The binder covers a helical face of tubulin-specific chaperone A from Exobasidiomycetes. This surface is rich in charged side chains, with a tyrosine, a methionine and a small nonpolar patch set among them.

Target sequence: MSDEKSTKRQLTIKTGVVKRLVKEEKSYVKEAQEQEARVAKTEADGKEEWEVKKQKEVLQDCLQMIPDCKKRLEAAVADLQNILEGLEGDIAESDEAKAARDAIESSKAQ

The starting design, an 88-residue minibinder: SYAEVLAELRRRPSSALLDRLLERVLIGELSTNAAEAIREIVRAFGDPERVARRVARLLDYLEELARYYPNWERAVREAREFVRRVLQ

Computed backbone of the complex, before any changes:
Amino acid sequence: MSDEKSTKRQLTIKTGVVKRLVKEEKSYVKEAQEQEARVAKTEADGKEEWEVKKQKEVLQDCLQMIPDCKKRLEAAVADLQNILEGLEGDIAESDEAKAARDAIESSKAQ
Amino acid sequence: SYAEVLAELRRRPSSALLDRLLERVLIGELSTNAAEAIREIVRAFGDPERVARRVARLLDYLEELARYYPNWERAVREAREFVRRVLQ
């Protein structure tokens, strides 16, 4: 009882991490595009060089998060796969295990 | 520590430090008052809209946790209110 409940909680939380990281990568791509527009507007408005430089630094900060998300996603998928491979009995066919496998599959479709 | 990461965010704002702090406050059960913690982070980071966009992305995950574990219900409520107020 406690072991099964703990396993299902672990599956639910880690499935959520995978799903979140898939969305986070896409979100940083979109944020970087929006920040590129803000840089262009700052330049077009004739702002001072230090203001433009600051906006460009924010852009680079956003861009760095994309490969970071990819690394974290790979680790989260590997972690979830390890848990799934160790499941026995009815837990392996649980709704939580199915959701975990679906999340992994969806992460590869990117 | 939380205090050290917050001080570093103030000196050199970055998305990585921002995400680290928000995850600790909202997901890591570090604070029972998410609203106060978010306000501290906003003051340190200096860009409420960027903070709110990060919080909004975490909301989907927080709402899922709160469906199973009531200890995140307050964090969801306070994060949602912050996002609504800033991003409308």

The binder meets this face mainly through its helices 2 and 4. Every structure and effect described here is computed by prediction, not measured. Each variant makes one or more swaps in the reference, the best binder so far, and is compared with it.

## Variant 1

Problem: Does Asp60Glu/Tyr68Ile leave the binder's predicted affinity intact?

Solution: Predicted affinity actually increases. On helix 4, Glu60 keeps the aspartate's salt bridge to target Lys23, and Ile68, like the tyrosine, only grazes target Thr12. Binder Arg57 stops packing against target Glu24. These contacts do not explain the gain, but both swaps enter the reference.

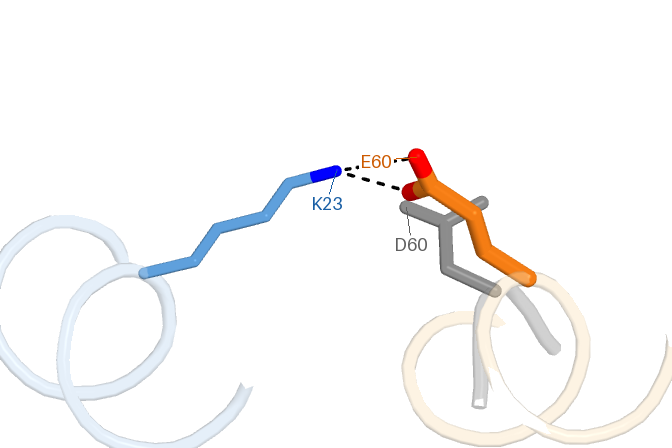
Asp60Glu beside target Lys23, with the old side chain gray, the new one orange and the target's residues blue. Here and below, any dashes link polar atoms that lie close in one sampled model; only those that persist from model to model count as bonds in the text.

## Variant 2

Problem: If Ile68Phe were adopted, would it be worth keeping?

Solution: No, predicted binding declines. The ring rests against target Thr12, which isoleucine hardly reaches, but binder Arg57 loses its hydrogen bond to target Tyr28. Extra bulk here may disturb the fit farther along helix 4. Ile68 stays.

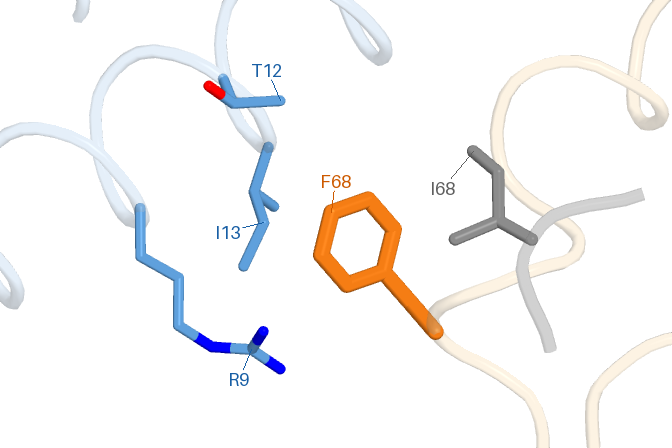
Ile68Phe near target Arg9, Thr12 and Ile13, with the old binder laid onto the new pose.

## Variant 3

Problem: True or false: Ser15Thr/Ile27Ala/Arg54Lys/Arg57Asp would cost the binder some predicted binding.

Solution: True, the predicted loss is large, and the binder cannot be placed with confidence. In the reference, Ser15 hydrogen-bonds to target Asp61, Ile27 brushes target Arg20, and both arginines contact target Tyr28. Arg57 also forms salt bridges with target Glu24 and Glu31, so an aspartate there probably turns attraction into repulsion, though no swap is isolated. None is kept.

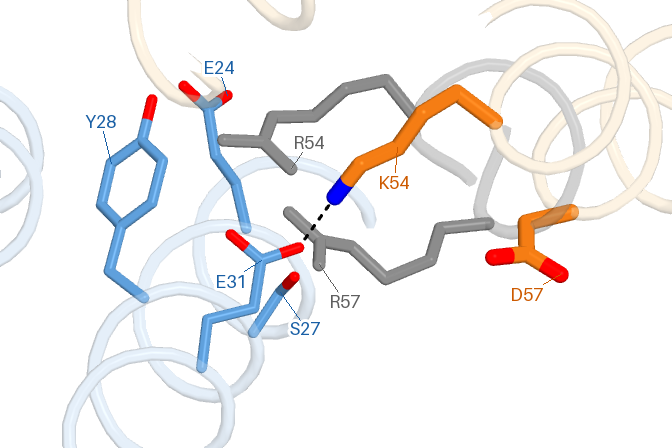
Arg57Asp and Arg54Lys with target Glu24, Ser27, Tyr28 and Glu31.

## Variant 4

Problem: Suppose Tyr69Lys is introduced. What happens to binding?

Solution: Predicted binding decreases, so Tyr69 stays. This loop tyrosine lies against target Arg9 and Thr12, whereas lysine finds no lasting partner, perhaps because the arginine repels it. The pose shifts, and two hydrogen bonds disappear: binder Arg57 to target Tyr28, and binder Tyr61 to the backbone of target Ile13.

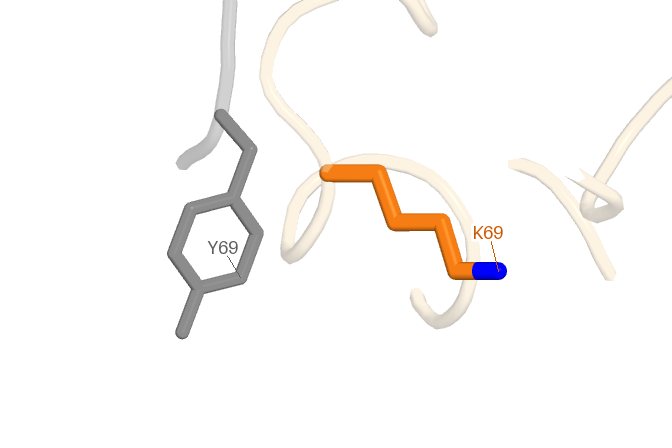
Tyr69Lys, with the old binder laid onto the new pose and no target residue close enough to draw.

## Variant 5

Problem: Does Glu23Leu/Arg57His leave predicted affinity intact?

Solution: No, predicted affinity drops sharply, and no reliable pose emerges. Glu23, on helix 2, normally pairs with target Arg20 and Arg72, while Arg57 pairs with target Glu24 and Glu31. Leucine is uncharged and histidine mostly neutral, so the variant likely forfeits both sets of salt bridges. The reference stands.

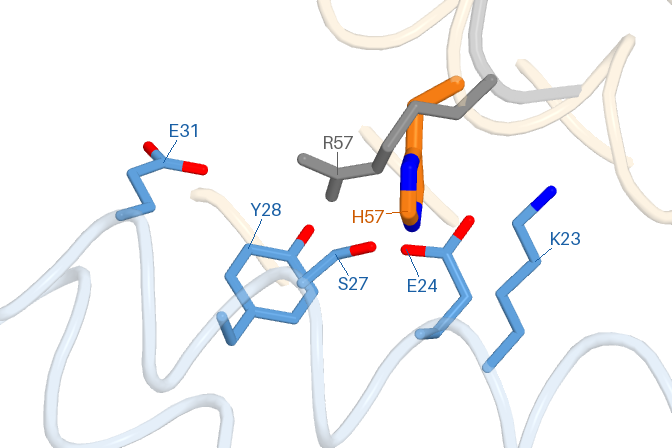
Arg57His laid onto the earlier pose, near target Lys23, Glu24, Ser27, Tyr28 and Glu31.

## Variant 6

Problem: Would Asp19Gly/Glu23Gln be worth keeping?

Solution: No, modelled binding declines steeply, and the binder's placement becomes uncertain. In the reference, both helix 2 acids pair with target Arg72; Asp19 also hydrogen-bonds to target Tyr28, and Glu23 bridges to target Arg20. Glutamine preserves size but not charge, and glycine can loosen a helix, so either swap could be responsible.

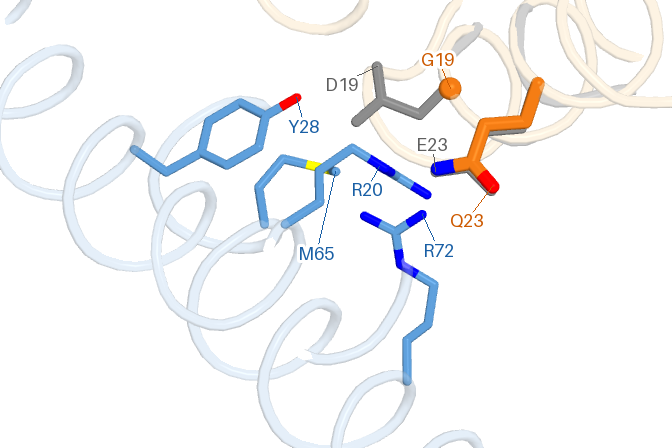
Glu23Gln and Asp19Gly laid onto the earlier pose, near target Arg20, Tyr28, Met65 and Arg72.

## Variant 7

Problem: True or false: Asp19Tyr/Leu65Phe/Tyr69Gln/Asn71Asp would weaken predicted binding.

Solution: True, much predicted binding is lost. Tyr19 hydrogen-bonds to target Arg20 and Glu24 and adds packing, but gives up the salt bridge to target Arg72. Binder positions 65, 69 and 71, previously touching target Ile13, Thr12 or Arg9, make no stable contact. The pose shifts, and binder Arg54 leaves target Tyr28. Gains at one position apparently cannot offset such scattered losses, and the swaps are dropped.

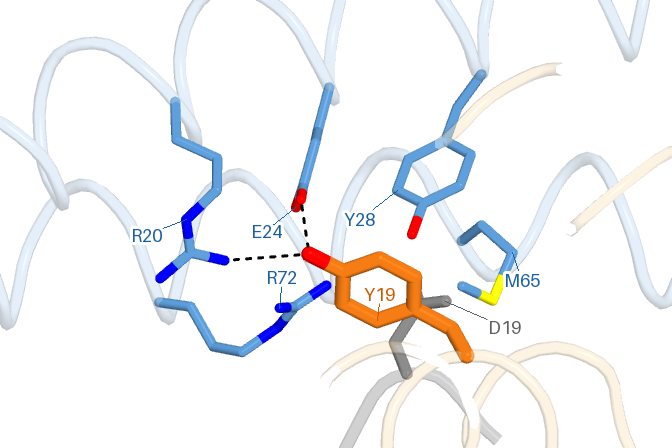
Asp19Tyr among target Arg20, Glu24, Tyr28, Met65 and Arg72.

## Variant 8

Problem: What happens to binding with Tyr69Glu?

Solution: Predicted binding stays about the same. Tyrosine's packing against target Arg9 and Thr12 gives way to a salt bridge with that arginine, while binder Ile68 settles against the threonine. Unlike lysine, an acid seems a fair substitute for the ring. The reference keeps Tyr69.

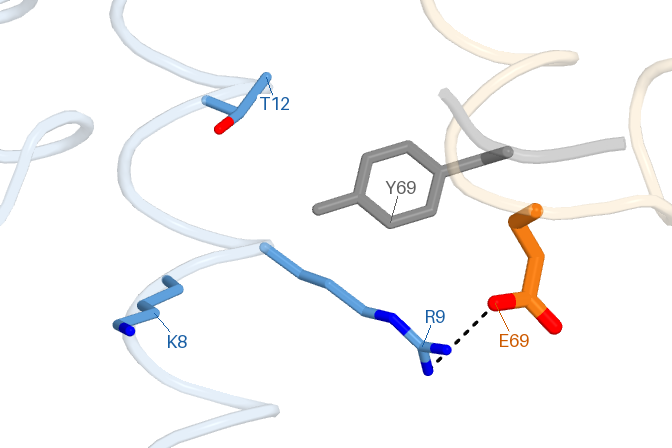
Tyr69Glu with target Lys8, Arg9 and Thr12.

## Variant 9

Problem: Does predicted affinity survive Leu58Lys/Tyr69Phe/Trp72Arg/Glu73Ala?

Solution: No, predicted affinity falls a long way, leaving no trustworthy pose. In the reference, Leu58 leans on target Arg20, Tyr69 on target Arg9 and Thr12, and Trp72, in helix 5, on target Arg9 and Ile13. Glu73 has no regular partner. New positive charges beside two target arginines are a plausible cause, though the effects cannot be separated. All four swaps are discarded.

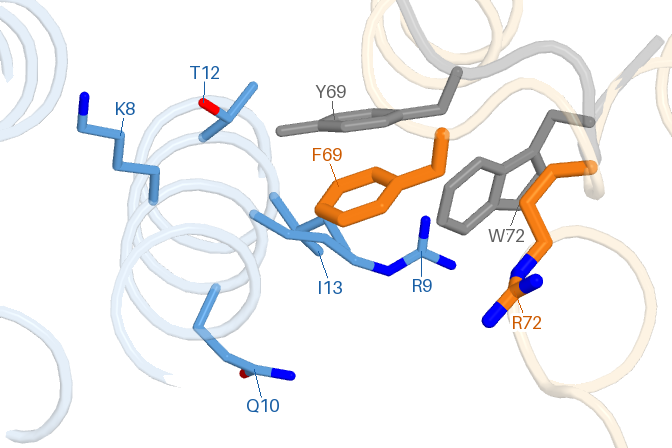
Tyr69Phe and Trp72Arg laid onto the earlier pose, near target Lys8, Arg9, Gln10, Thr12 and Ile13.

## Variant 10

Problem: If Ala16Arg were adopted, would it be worth keeping?

Solution: Yes, predicted binding improves, and Arg16 joins the reference. The alanine on helix 2 touches target Met65, while the longer arginine lies against target Asp68. Their opposite charges may help, although no salt bridge appears.

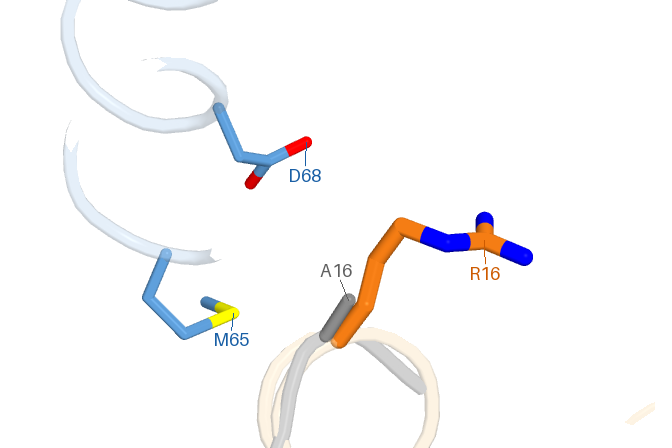
Ala16Arg with target Met65 and Asp68.

## Variant 11

Problem: True or false: Val25Ile/Val42Arg/Tyr69Glu/Trp72Leu would cost some predicted binding.

Solution: True, the predicted cost is heavy. Leu72 loses tryptophan's packing against target Arg9 and Ile13, while Glu69 again pairs with that arginine. Binder Tyr61 loses its hydrogen bond to the target backbone, though it and Ile68 gain packing. Because Tyr69Glu alone is roughly neutral, suspicion falls on Trp72Leu, but positions 25 and 42, which lack stable target contacts, could affect the fold. Nothing carries forward.

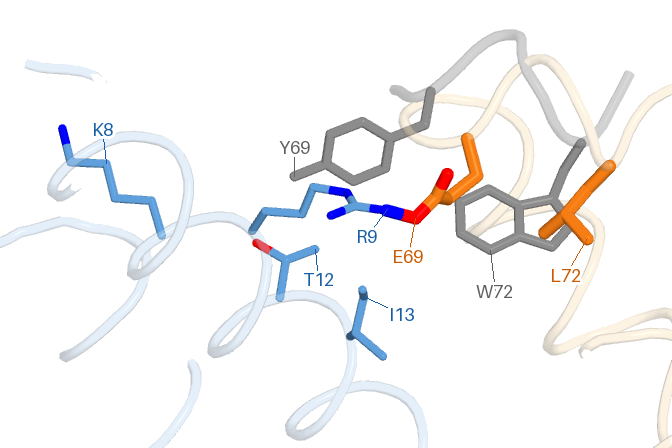
Tyr69Glu and Trp72Leu with target Lys8, Arg9, Thr12 and Ile13.

## Variant 12

Problem: Suppose Ile27Leu is introduced. How does binding respond?

Solution: Predicted binding increases, and Leu27 is kept. Both side chains only skim target Arg20, so the contacts offer no explanation. Leucine generally suits helices better than beta-branched isoleucine and might steady helix 2.

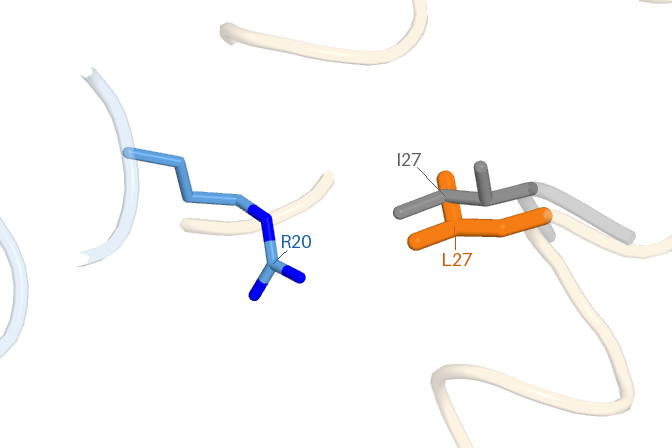
Ile27Leu beside target Arg20.

## Variant 13

Problem: Does Leu58Lys alone leave predicted affinity intact?

Solution: No, predicted affinity drops, and the reference is unchanged. Leucine packs against target Arg20, whereas lysine brings a like charge near it and pairs with target Glu24. Binder Arg57 loses its own bridge to that glutamate, and binder Tyr61 and Trp72 each lose a contact, although Asp19 gains some. In these surroundings, lysine may simply compete for an acid that already has partners.

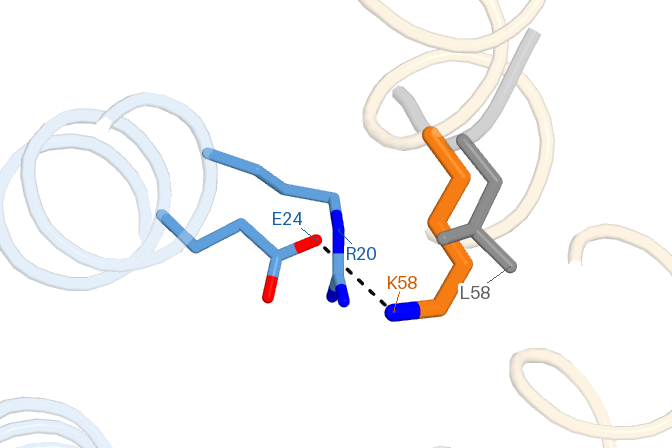
Leu58Lys with target Arg20 and Glu24.

## Variant 14

Problem: Would a return to aspartate, Glu60Asp, be worth keeping?

Solution: No, computed binding declines greatly. Neither acid holds a stable target contact in this comparison, so the size of the effect is unexplained locally. Elsewhere, binder Glu29 and Trp72 let go of target Arg9, and Tyr69 of target Thr12. Glutamate's stronger helical preference may help keep helix 4 in position.

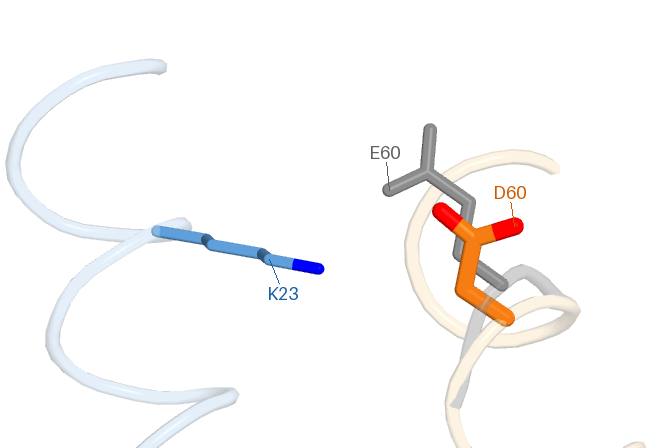
Glu60Asp near target Lys23.

## Variant 15

Problem: True or false: Ser14Tyr/Glu29Phe would reduce predicted binding.

Solution: True, predicted binding is far weaker, and neither loop swap is kept. Position 14 grazes target Asp61 either way, but Phe29 cannot replace glutamate's salt bridge to target Arg9. Binder Tyr61, Tyr69 and Trp72 also lose contacts in that region. The missing charge is a likely contributor, though it is not tested alone.

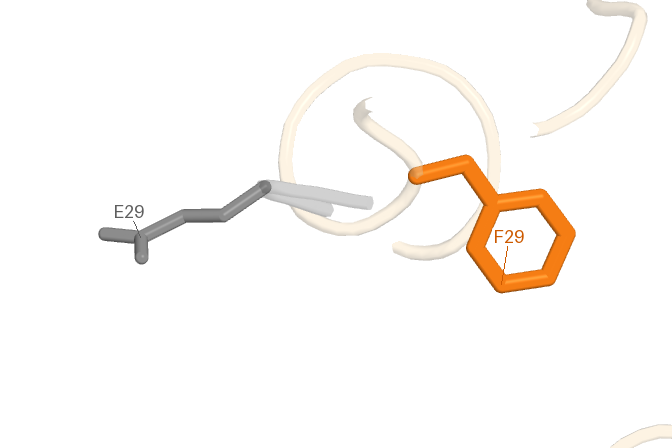
Glu29Phe, with the old binder laid onto the new pose and no target residue within drawing range.

## Variant 16

Problem: What happens to binding with Leu30Asp/Ile38Leu/Arg54Gly/Leu58Lys?

Solution: Predicted binding increases, and all four swaps enter the reference. Positions 30, in a loop, and 38, in helix 3, have no lasting target contact before or after. Gly54 surrenders arginine's contacts with target Glu24, Tyr28 and Glu31. Lys58 again trades packing against target Arg20 for a bridge to target Glu24, which binder Arg57 loses. Binder Asp19 exchanges target Tyr28 for Met65 and Arg72, and binder Arg50 gains packing against target Val58.

Since Leu58Lys alone is harmful, context matters. Removing Arg54 may relieve a crowd of positive charges, but no single swap can claim the gain.

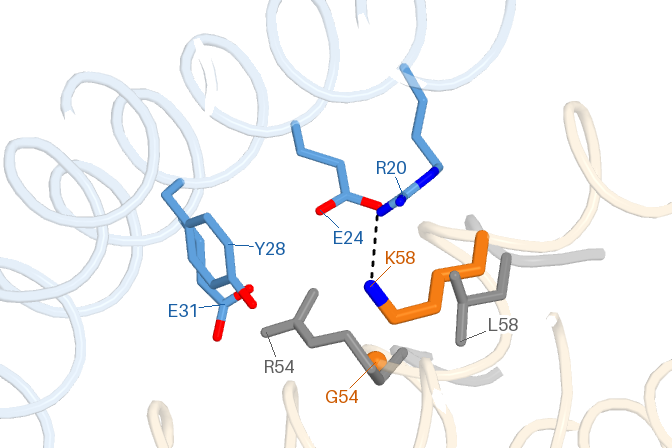
Arg54Gly and Leu58Lys with target Arg20, Glu24, Tyr28 and Glu31.

## Variant 17

Problem: Does Glu73Ala leave predicted affinity intact?

Solution: Yes, predicted affinity is essentially intact. Neither side chain at this helix 5 position consistently reaches the target, which probably explains the tolerance. The reference retains Glu73.

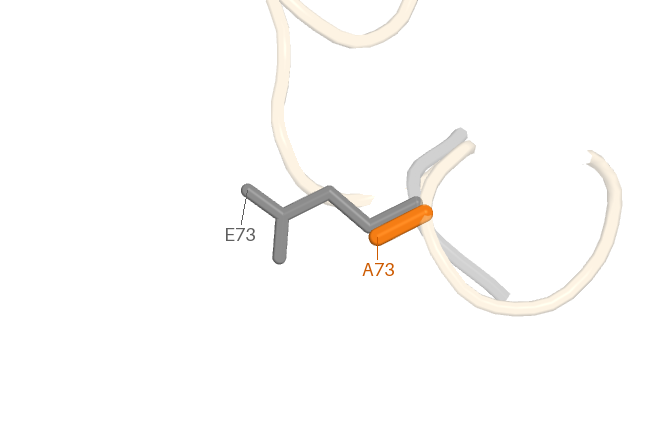
Glu73Ala, with no target residue near enough to show.

## Variant 18

Problem: If Asp19Glu/Glu23Thr were adopted, would it be worth keeping?

Solution: No, predicted binding declines severely, with no dependable pose. In the reference, Asp19 touches target Met65 and pairs with target Arg72, while Glu23 bridges target Arg20 and Arg72. Threonine is short and uncharged, and a longer acid at 19 apparently fails to compensate or does harm of its own.

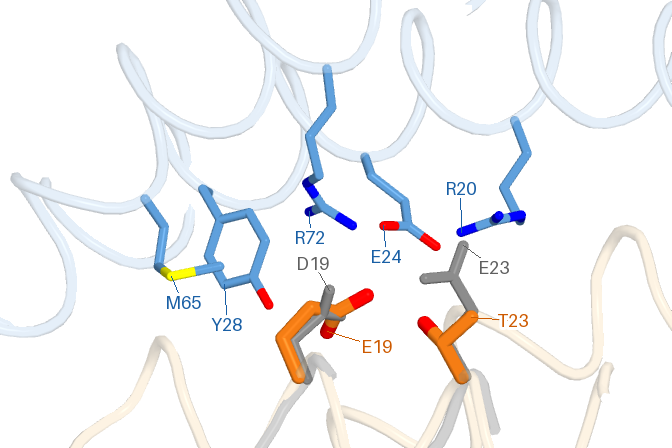
Asp19Glu and Glu23Thr laid onto the earlier pose, near target Arg20, Glu24, Tyr28, Met65 and Arg72.

## What the target wants

The best design is variant 16: SYAEVLAELRRRPSSRLLDRLLERVLLGEDSTNAAEALREIVRAFGDPERVARGVARKLEYLEELARIYPNWERAVREAREFVRRVLQ

It carries Ala16Arg/Ile27Leu/Leu30Asp/Ile38Leu/Arg54Gly/Leu58Lys/Asp60Glu/Tyr68Ile. Its interface is confidently modelled, and its predicted binding is far better than the starting design's.

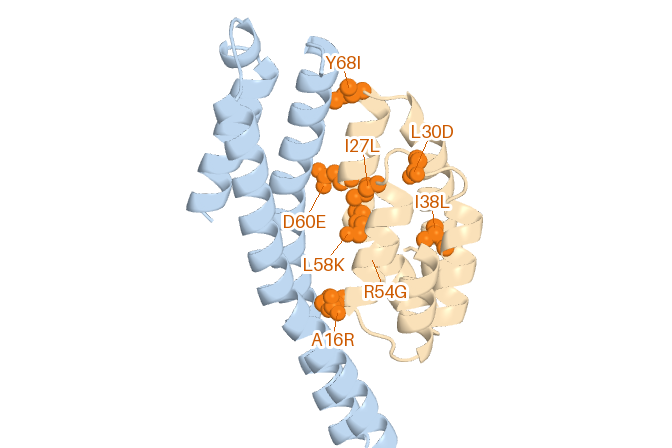
The final complex, with the target pale blue, the binder pale orange and side chains that differ from the start as orange spheres.

On binder helix 2, the predictions favor the acids Asp19 and Glu23, facing target Arg72 and Arg20. On helix 4, they favor Arg57, long and positive, against target Tyr28 and Glu31. Every variant altering these positions fares far worse, though always with several swaps at once. Binder Ser15 and Arg50 also hold target Asp61, and the Tyr61 ring lies over target Gly16 and Arg20; the latter two binder residues are never varied.

Around target Arg9, the predictions favor acidic or aromatic partners: Glu29, Trp72, and tyrosine or glutamate at 69. Single swaps also support Arg16, Leu27 and Glu60, although their contacts explain little.

The predictions argue against lysine at 69, phenylalanine at 68, aspartate at 60 and removing the charge at 23 or 57. They favor Lys58 only in company with the swaps at 30, 38 and 54, so a new salt bridge is best judged together with the contacts it displaces.